The target is an F5/8 type C domain-containing protein from a Chloroflexota bacterium.

Target sequence: MSAMRKRRLDQPKTAGEASALDLTRLATVAYSSEDPAHPVEHLVDGSAGPGGSRWAAAQPDTVEHIVVEFDRPQSVTRLAYEVEETERERTQEVHVEVSNDGGKTYRRVLVQEYTFSPGGATFQREDVRLEARDISHLRLTIVPNKHGSGVATLTSLRLYS

Starting minibinder: MTLEELLKQKKGRLKLKYKGKYFRVDSEVEETKKPIHYAIKIVRLGEDDVDDDDYDGEGNILYLRLSYLLKDKEEARKRAVEIIKEQMADFN

The predicted pose of the binder on its target:
């Protein structure tokens, strides 16, 4: 016997459910370095949560840049990213900057720091409201060793309009 | 009130002049969990320091999100104040 079909009444989507931007179709992702085993494609491959795939820098203790270069200007209302660090005590700092002029000038819209500790805080999940209209570029600057030492990583990056 | 005093509150707002510029700093602090979290919004104000809560102005808002796994709340607060000051100094 097939399951009874049902529909809940009066539950429309809320204004907080912004449309996800498909970066594989809308942008080029430029990067300063990558570990060949953990390439920049892992940011956008749909994996999420602990144990997900990651981008990693090629060397420890280097400041890294990831730049989302949009084919056409985009408005971004939300930015979500994740980082997993299970082996090292370190602080990773992330700056988010945006450009309206083809990457000639940037303004900083977010600075985040997060301290990882094995056996404690090992997974960072961020979902942040932004006000970025008609941007041509979004640049992440990642400092892996604001305290401690390690390799810059991100396990996911999602932008919403 | 000082920025350090602001961050002792669970939720607060401070208007201040820093290095010739006017700012509003909004804060929310969660110190009862690990990591300690600071959610901070820095708004660059006009030269008359008039505040428009509905105006986000392109280029006048910066968000800080800070998460520290520190035993000493005072040390975490000092770190947060240091970053707020750095960002206000760099703000155009």
């Amino acid at each position: 016997m097939s399951a009874m079909r049902k529909r809940r009444l009066d539950q429309p989507k809320t204004a907080g459910e912004a449309s996800a931007l498909d970066l594989t179709r809308l942008a080029t992702v430029a990067y300063s370095s990558e570990d060949p085993a953990h390439p920049v494609e892992h940011l956008v491959d749909g994996s999420a949560g602990p144990g997900g795939s990651r981008w990693a820098a090629a060397q420890p203790d280097t400041v890294e840049h990831i730049v989302v270069e949009f084919d056409r200007p985009q408005s971004v209302t939300r930015l979500a990213y994740e980082v997993e660090e299970t082996e090292r005590e370190r602080t990773q700092e992330v700056h988010v900057e945006v450009s309206n002029d083809g990457g000639k000038t940037y303004r900083r819209v977010l600075v985040q720091e997060y301290t990882f500790s094995p056996g404690g805080a090992t997974f960072q999940r961020e979902d942040v409201r932004l006000e970025a209209r008609d941007i041509s570029h979004l640049r992440l600057t990642i400092v892996p060793n604001k305290h401690g030492s390690g390799v810059a990583t991100l396990t996911s990056l999602r932008l919403y309009s | 009130m000082t920025l350090e005093e602001l961050l002792k509150q669970k939720k607060g707002r401070l208007k201040l002049k820093y290095k010739g510029k006017y700012f509003r700093v909004d804060s929310e602090v969660e110190e009862t969990k690990k990591p300690i979290h600071y959610a901070i919004k820095i708004v660059r104000l006009g030269e008359d320091d008039v505040d428009d809560d509905d105006y986000d102005g392109e280029g006048n808002i910066l968000y800080l999100r800070l998460s520290y796994l520190l035993k000493d709340k005072e040390e975490a607060r000092k770190r947060a104040v240091e970053i707020i000051k750095e960002q206000m100094a760099d703000f155009n």

Every structure and every effect on binding here comes from a prediction model, so take them as plausible guesses that nobody has measured.

We begin with p.Leu62Lys, which raises a flag for a large predicted loss of affinity. In our reference, the starting design, Leu62 sits on the binder's fourth strand and rests against target Arg108, Val109 and Leu110. With lysine, the model cannot place the binder reliably. Presumably a positive charge is unwelcome beside an arginine and two greasy side chains.

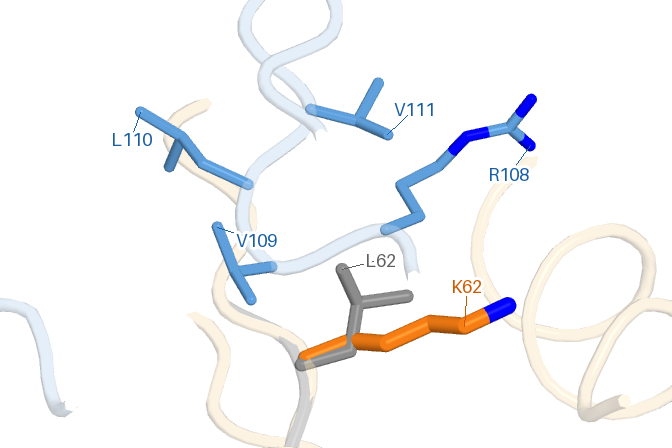
The p.Leu62Lys swap on the reference pose near target Arg108, Val109, Leu110 and Val111, with the old side chain gray, the new one orange and target residues blue. Each close-up shows one of several predicted models, with close polar atoms joined by dashes; the text follows the consensus of the predictions, so the two can differ.

Following p.Tyr68Arg, predicted binding is essentially unaltered. Further along that strand, binder Tyr68 lies against target Glu113 and hydrogen-bonds to it, whereas arginine only grazes target Thr115. The tyrosine's contacts seem dispensable, but the swap offers no advantage, so we keep the reference.

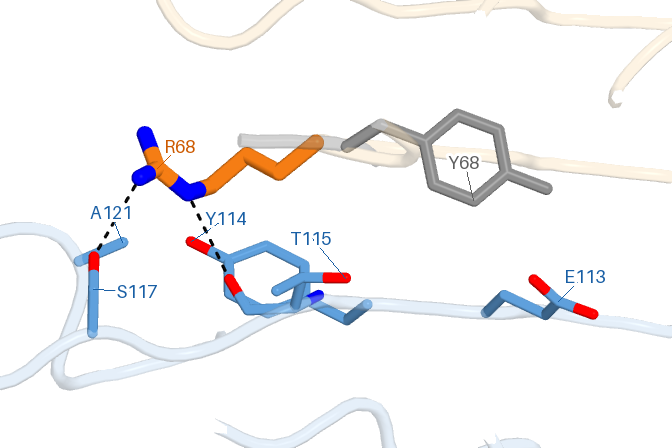
The p.Tyr68Arg swap, with target Glu113, Tyr114 and Thr115.

The p.Leu62Val change hurts modelled binding. Valine only brushes target Arg108, Val109 and Val111, and binder Leu69 also loses contact with target Ser117. Taken with the lysine, this suggests that position 62 needs both nonpolar character and enough reach. Leucine stays.

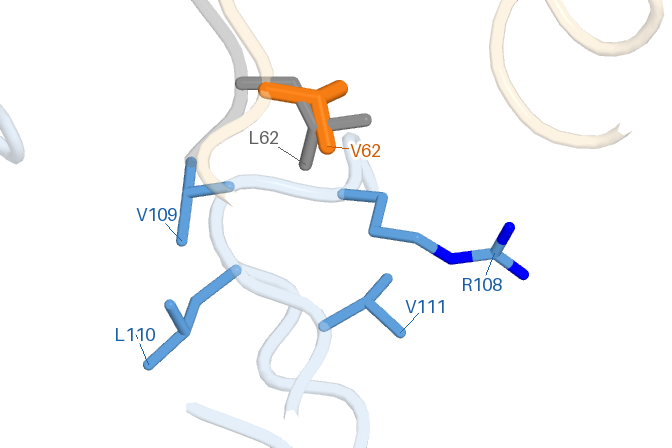
The p.Leu62Val swap beside target Arg108, Val109, Leu110 and Val111.

Next, p.Leu64Met+p.Leu66Tyr is flagged for a possible affinity loss. On the binder's fourth strand, Leu64 sits against target Val111 and Leu66 against target Glu113. Tyrosine keeps the latter contact, but methionine hardly reaches target Leu110 and Val111, and binder Tyr68 loses its hydrogen bond. Looser packing may be responsible, though we cannot separate the swaps. Both are dropped.

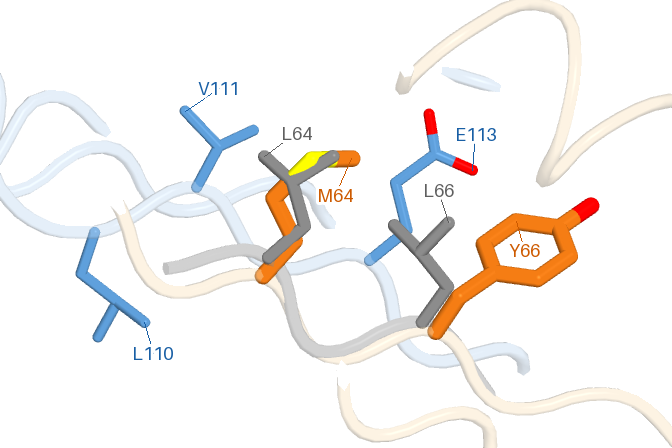
The p.Leu64Met+p.Leu66Tyr pair, with target Leu110, Val111 and Glu113.

Following p.Arg79Glu, predicted binding is sharply reduced. Arg79, on the binder's second helix, forms a salt bridge with target Glu113, although it also lies near the positive target Lys146. The variant has no trustworthy placement. A likely reason is that glutamate turns attraction to Glu113 into repulsion, and we retain arginine.

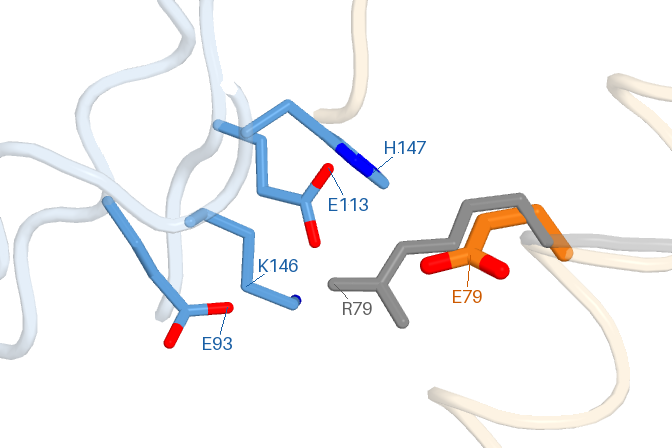
The p.Arg79Glu swap among target Glu93, Glu113, Lys146 and His147.

The p.Leu64Lys+p.Leu66Phe change badly hurts predicted binding. The two leucines covered target Val111 and Glu113; without them, the model finds no convincing complex. A charge against valine could be costly, as could a bulky ring in leucine's space. Either or both may matter, and neither goes forward.

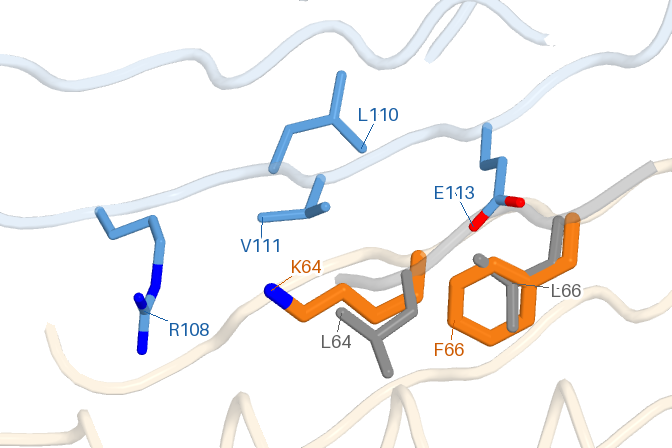
The p.Leu64Lys+p.Leu66Phe pair near target Arg108, Leu110, Val111 and Glu113.

For p.Glu58Arg+p.Arg65Ala, the flag is a large predicted affinity loss. Binder Glu58, in a loop, just reaches target Arg133. Binder Arg65 lies against target Gln112 while its backbone hydrogen-bonds with target Val111 and Glu113, pairing strand to strand. The variant's docking is uncertain. Alanine could still make backbone bonds, so I would suspect lost side-chain packing or new repulsion between arginines. The reference stands.

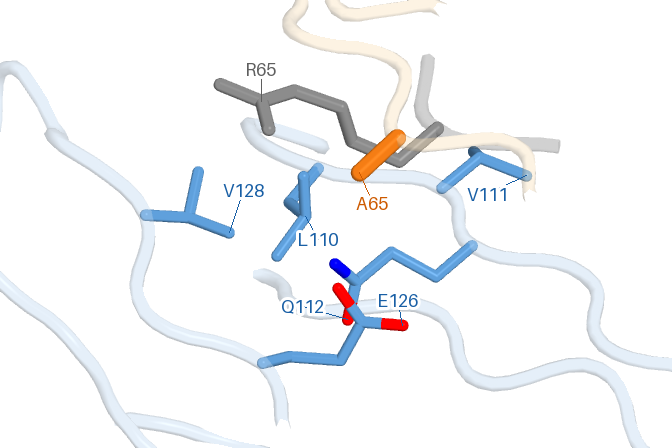
The p.Arg65Ala swap, with target Leu110, Val111 and Gln112.

Following p.Tyr63Phe+p.Leu64Gln, modelled binding is greatly reduced. Binder Tyr63 pairs through its backbone with target Val109 and Val111, and Leu64 covers Val111. No dependable arrangement emerges for the variant, so we discard it. Phenylalanine should preserve backbone bonding, which makes the polar glutamine a suspect. Still, every swap at 64 has come with a partner, so that remains an inference.

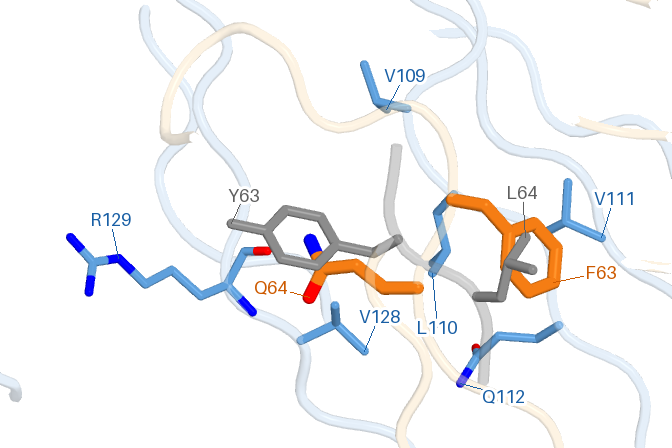
The p.Tyr63Phe+p.Leu64Gln pair on the reference pose, beside target Val109, Leu110, Val111 and Gln112.

The p.Ile83Leu change greatly helps predicted binding. From the binder's second helix, isoleucine touches target Glu113; leucine touches both Glu113 and Val111. Elsewhere, binder Leu69 picks up target Gly120 and Ala121, and binder Glu86 forms a salt bridge with target Lys146. Binder Arg79 loses its bridge to Glu113, so that particular pairing appears optional. Leucine branches further from the backbone and generally suits helices better, which may seat this helix more snugly. This variant becomes the reference.

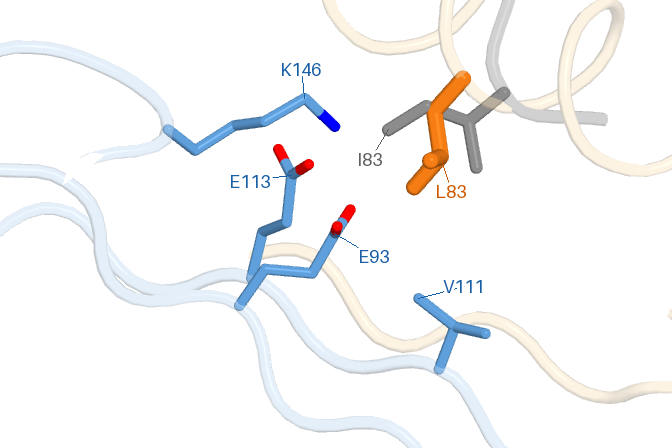
The p.Ile83Leu swap among target Glu93, Val111, Glu113 and Lys146.

Now p.Ser67Lys+p.Leu83Asp draws a flag for a steep predicted affinity loss. Binder Ser67 pairs through its backbone with target Glu113 and Thr115 and touches target Tyr114, while Leu83 covers Val111 and Glu113. The model cannot settle on a complex for the variant. Aspartate would put a negative charge against a valine and a glutamate, a plausible cause, though this pair alone cannot establish it. We keep the reference.

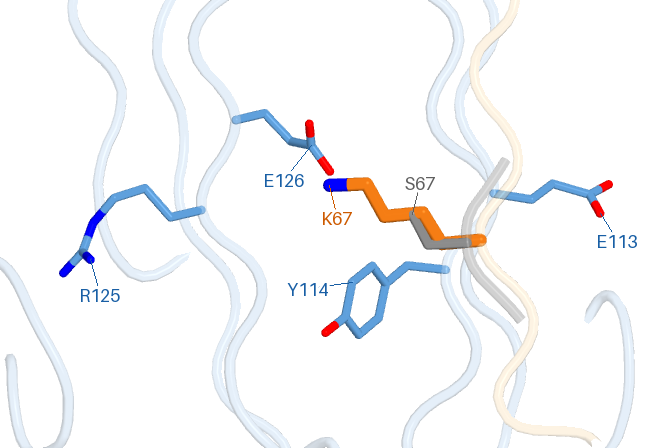
The p.Ser67Lys swap on the reference pose, with target Glu113, Tyr114, Arg125 and Glu126.

Following p.Ser67Tyr, expected binding is about the same. Tyrosine keeps serine's backbone bonds and its contact with target Tyr114, adding packing against target Gln112 and a hydrogen bond to target Glu126. There seems to be room here, but extra contacts bring no clear benefit, and serine stays.

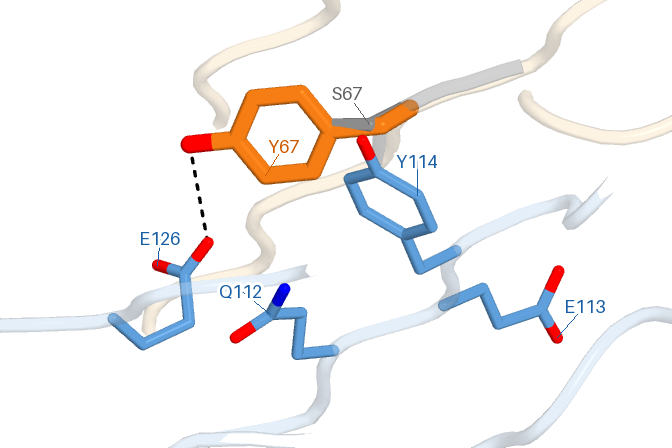
The p.Ser67Tyr swap beside target Gln112, Glu113, Tyr114 and Glu126.

The p.Pro35Arg+p.Gly57Tyr change helps predicted binding. Pro35, on the binder's third strand, only skims target Tyr114 and Ala121. Arginine lies against Tyr114 and hydrogen-bonds to the backbone of target Thr115. Binder loop position 57 makes no lasting target contact as either glycine or tyrosine. Meanwhile, binder Leu69 trades target Gly120 and Ala121 for Thr115, and binder Asp72 approaches the similarly charged target Glu89. Arginine's reach is the visible explanation, but tyrosine could contribute indirectly. Both enter the new reference.

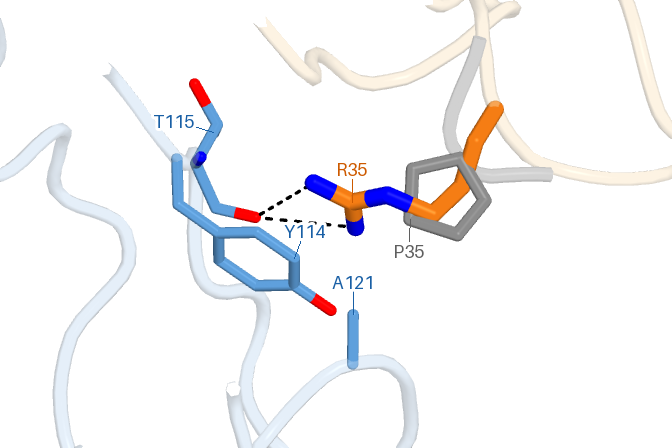
The p.Pro35Arg swap, with target Tyr114, Thr115 and Ala121.

The flag on p.Ser67Lys+p.Leu69Gln reads probably no change in affinity. Lysine preserves serine's contacts and adds a salt bridge to target Glu126. At binder position 69, leucine touched target Thr115 and Ser117; glutamine keeps Thr115 and hydrogen-bonds to target Glu89. Binder Arg35 also gains target Ala121. We adopt neither swap, but lysine being tolerated here strengthens our earlier suspicion of Asp83.

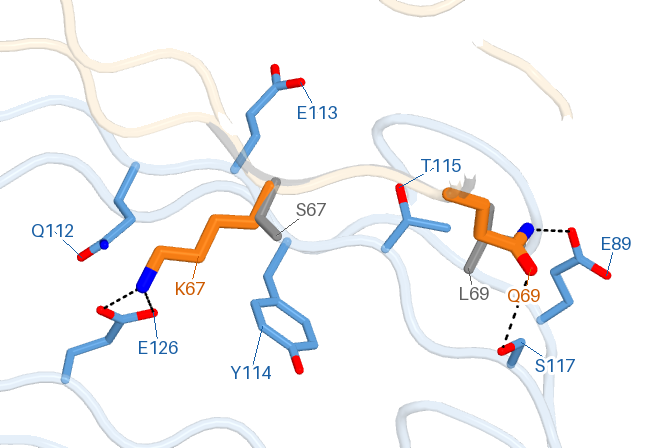
The p.Ser67Lys+p.Leu69Gln pair near target Glu89, Tyr114, Thr115, Ser117 and Glu126.

Following p.Arg65Lys, modelled binding is practically unaltered. Lysine keeps arginine's backbone bonds and its packing against target Gln112, and also touches target Leu110. Either long, positive side chain seems to serve, so we leave arginine in place.

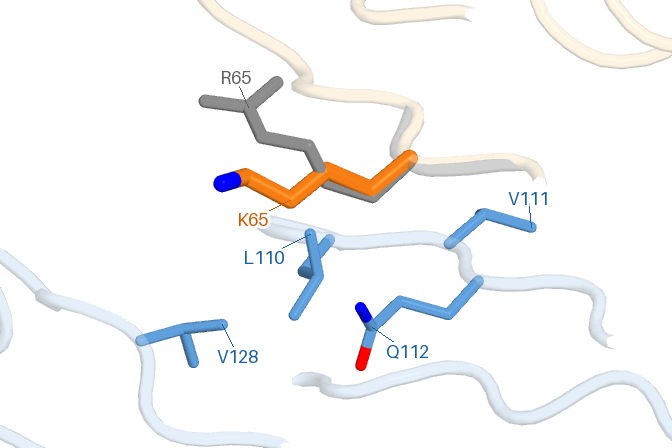
The p.Arg65Lys swap beside target Leu110, Val111, Gln112 and Val128.

The p.Glu86Gln change is roughly neutral for predicted binding. On the binder's second helix, the salt bridge from Glu86 to target Lys146 gives way to a glancing contact. That bridge apparently contributes little, perhaps because water competes for both charges. Glutamate remains.

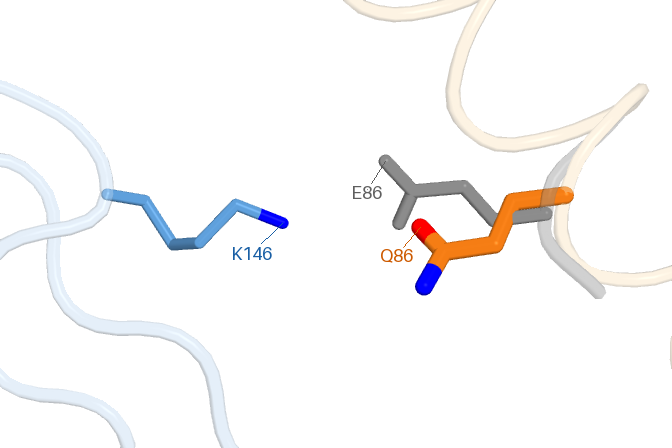
The p.Glu86Gln swap, with target Lys146.

The best design overall therefore carries p.Pro35Arg+p.Gly57Tyr+p.Ile83Leu. It has a confidently modelled interface and is predicted to bind far better than the starting design.

Final sequence: MTLEELLKQKKGRLKLKYKGKYFRVDSEVEETKKRIHYAIKIVRLGEDDVDDDDYDYEGNILYLRLSYLLKDKEEARKRAVELIKEQMADFN

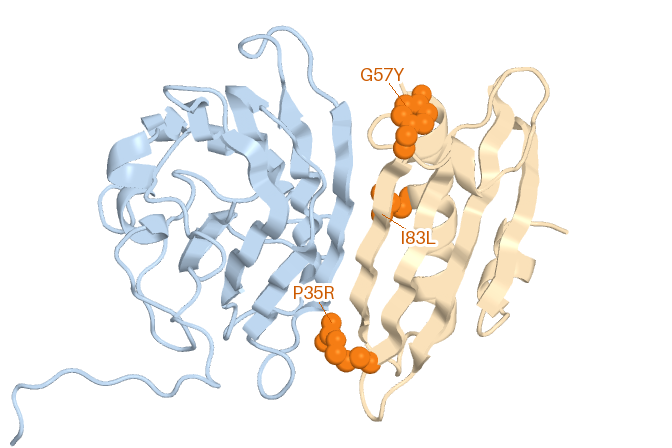
The final complex, with the target pale blue, the binder pale orange and the side chains that differ from the start as orange spheres.

So what does this target want? The predictions favor a binder strand that pairs with target Val109 to Thr115 through the backbone at binder positions 63, 65 and 67. Around it, they favor leucine at 62 and 83 and, on evidence from paired swaps only, leucines at 64 and 66 and a long side chain at 65. Arg35, introduced together with Tyr57, reaches target Tyr114 and Thr115. On the binder's helix, Arg79 ends up hydrogen-bonding to target His147 and the backbone of Lys146, while Gln87 and Asp90 engage target Arg108, though those last two were never varied.

Binder positions 67, 68, 69 and 86 look more forgiving, and adding or removing polar contacts there makes little predicted difference. The predictions argue against shortening Leu62, placing an acid at 79, or putting charged or polar side chains at 62, 64 or 83, where leucines cover the target's strand from Arg108 to Glu113.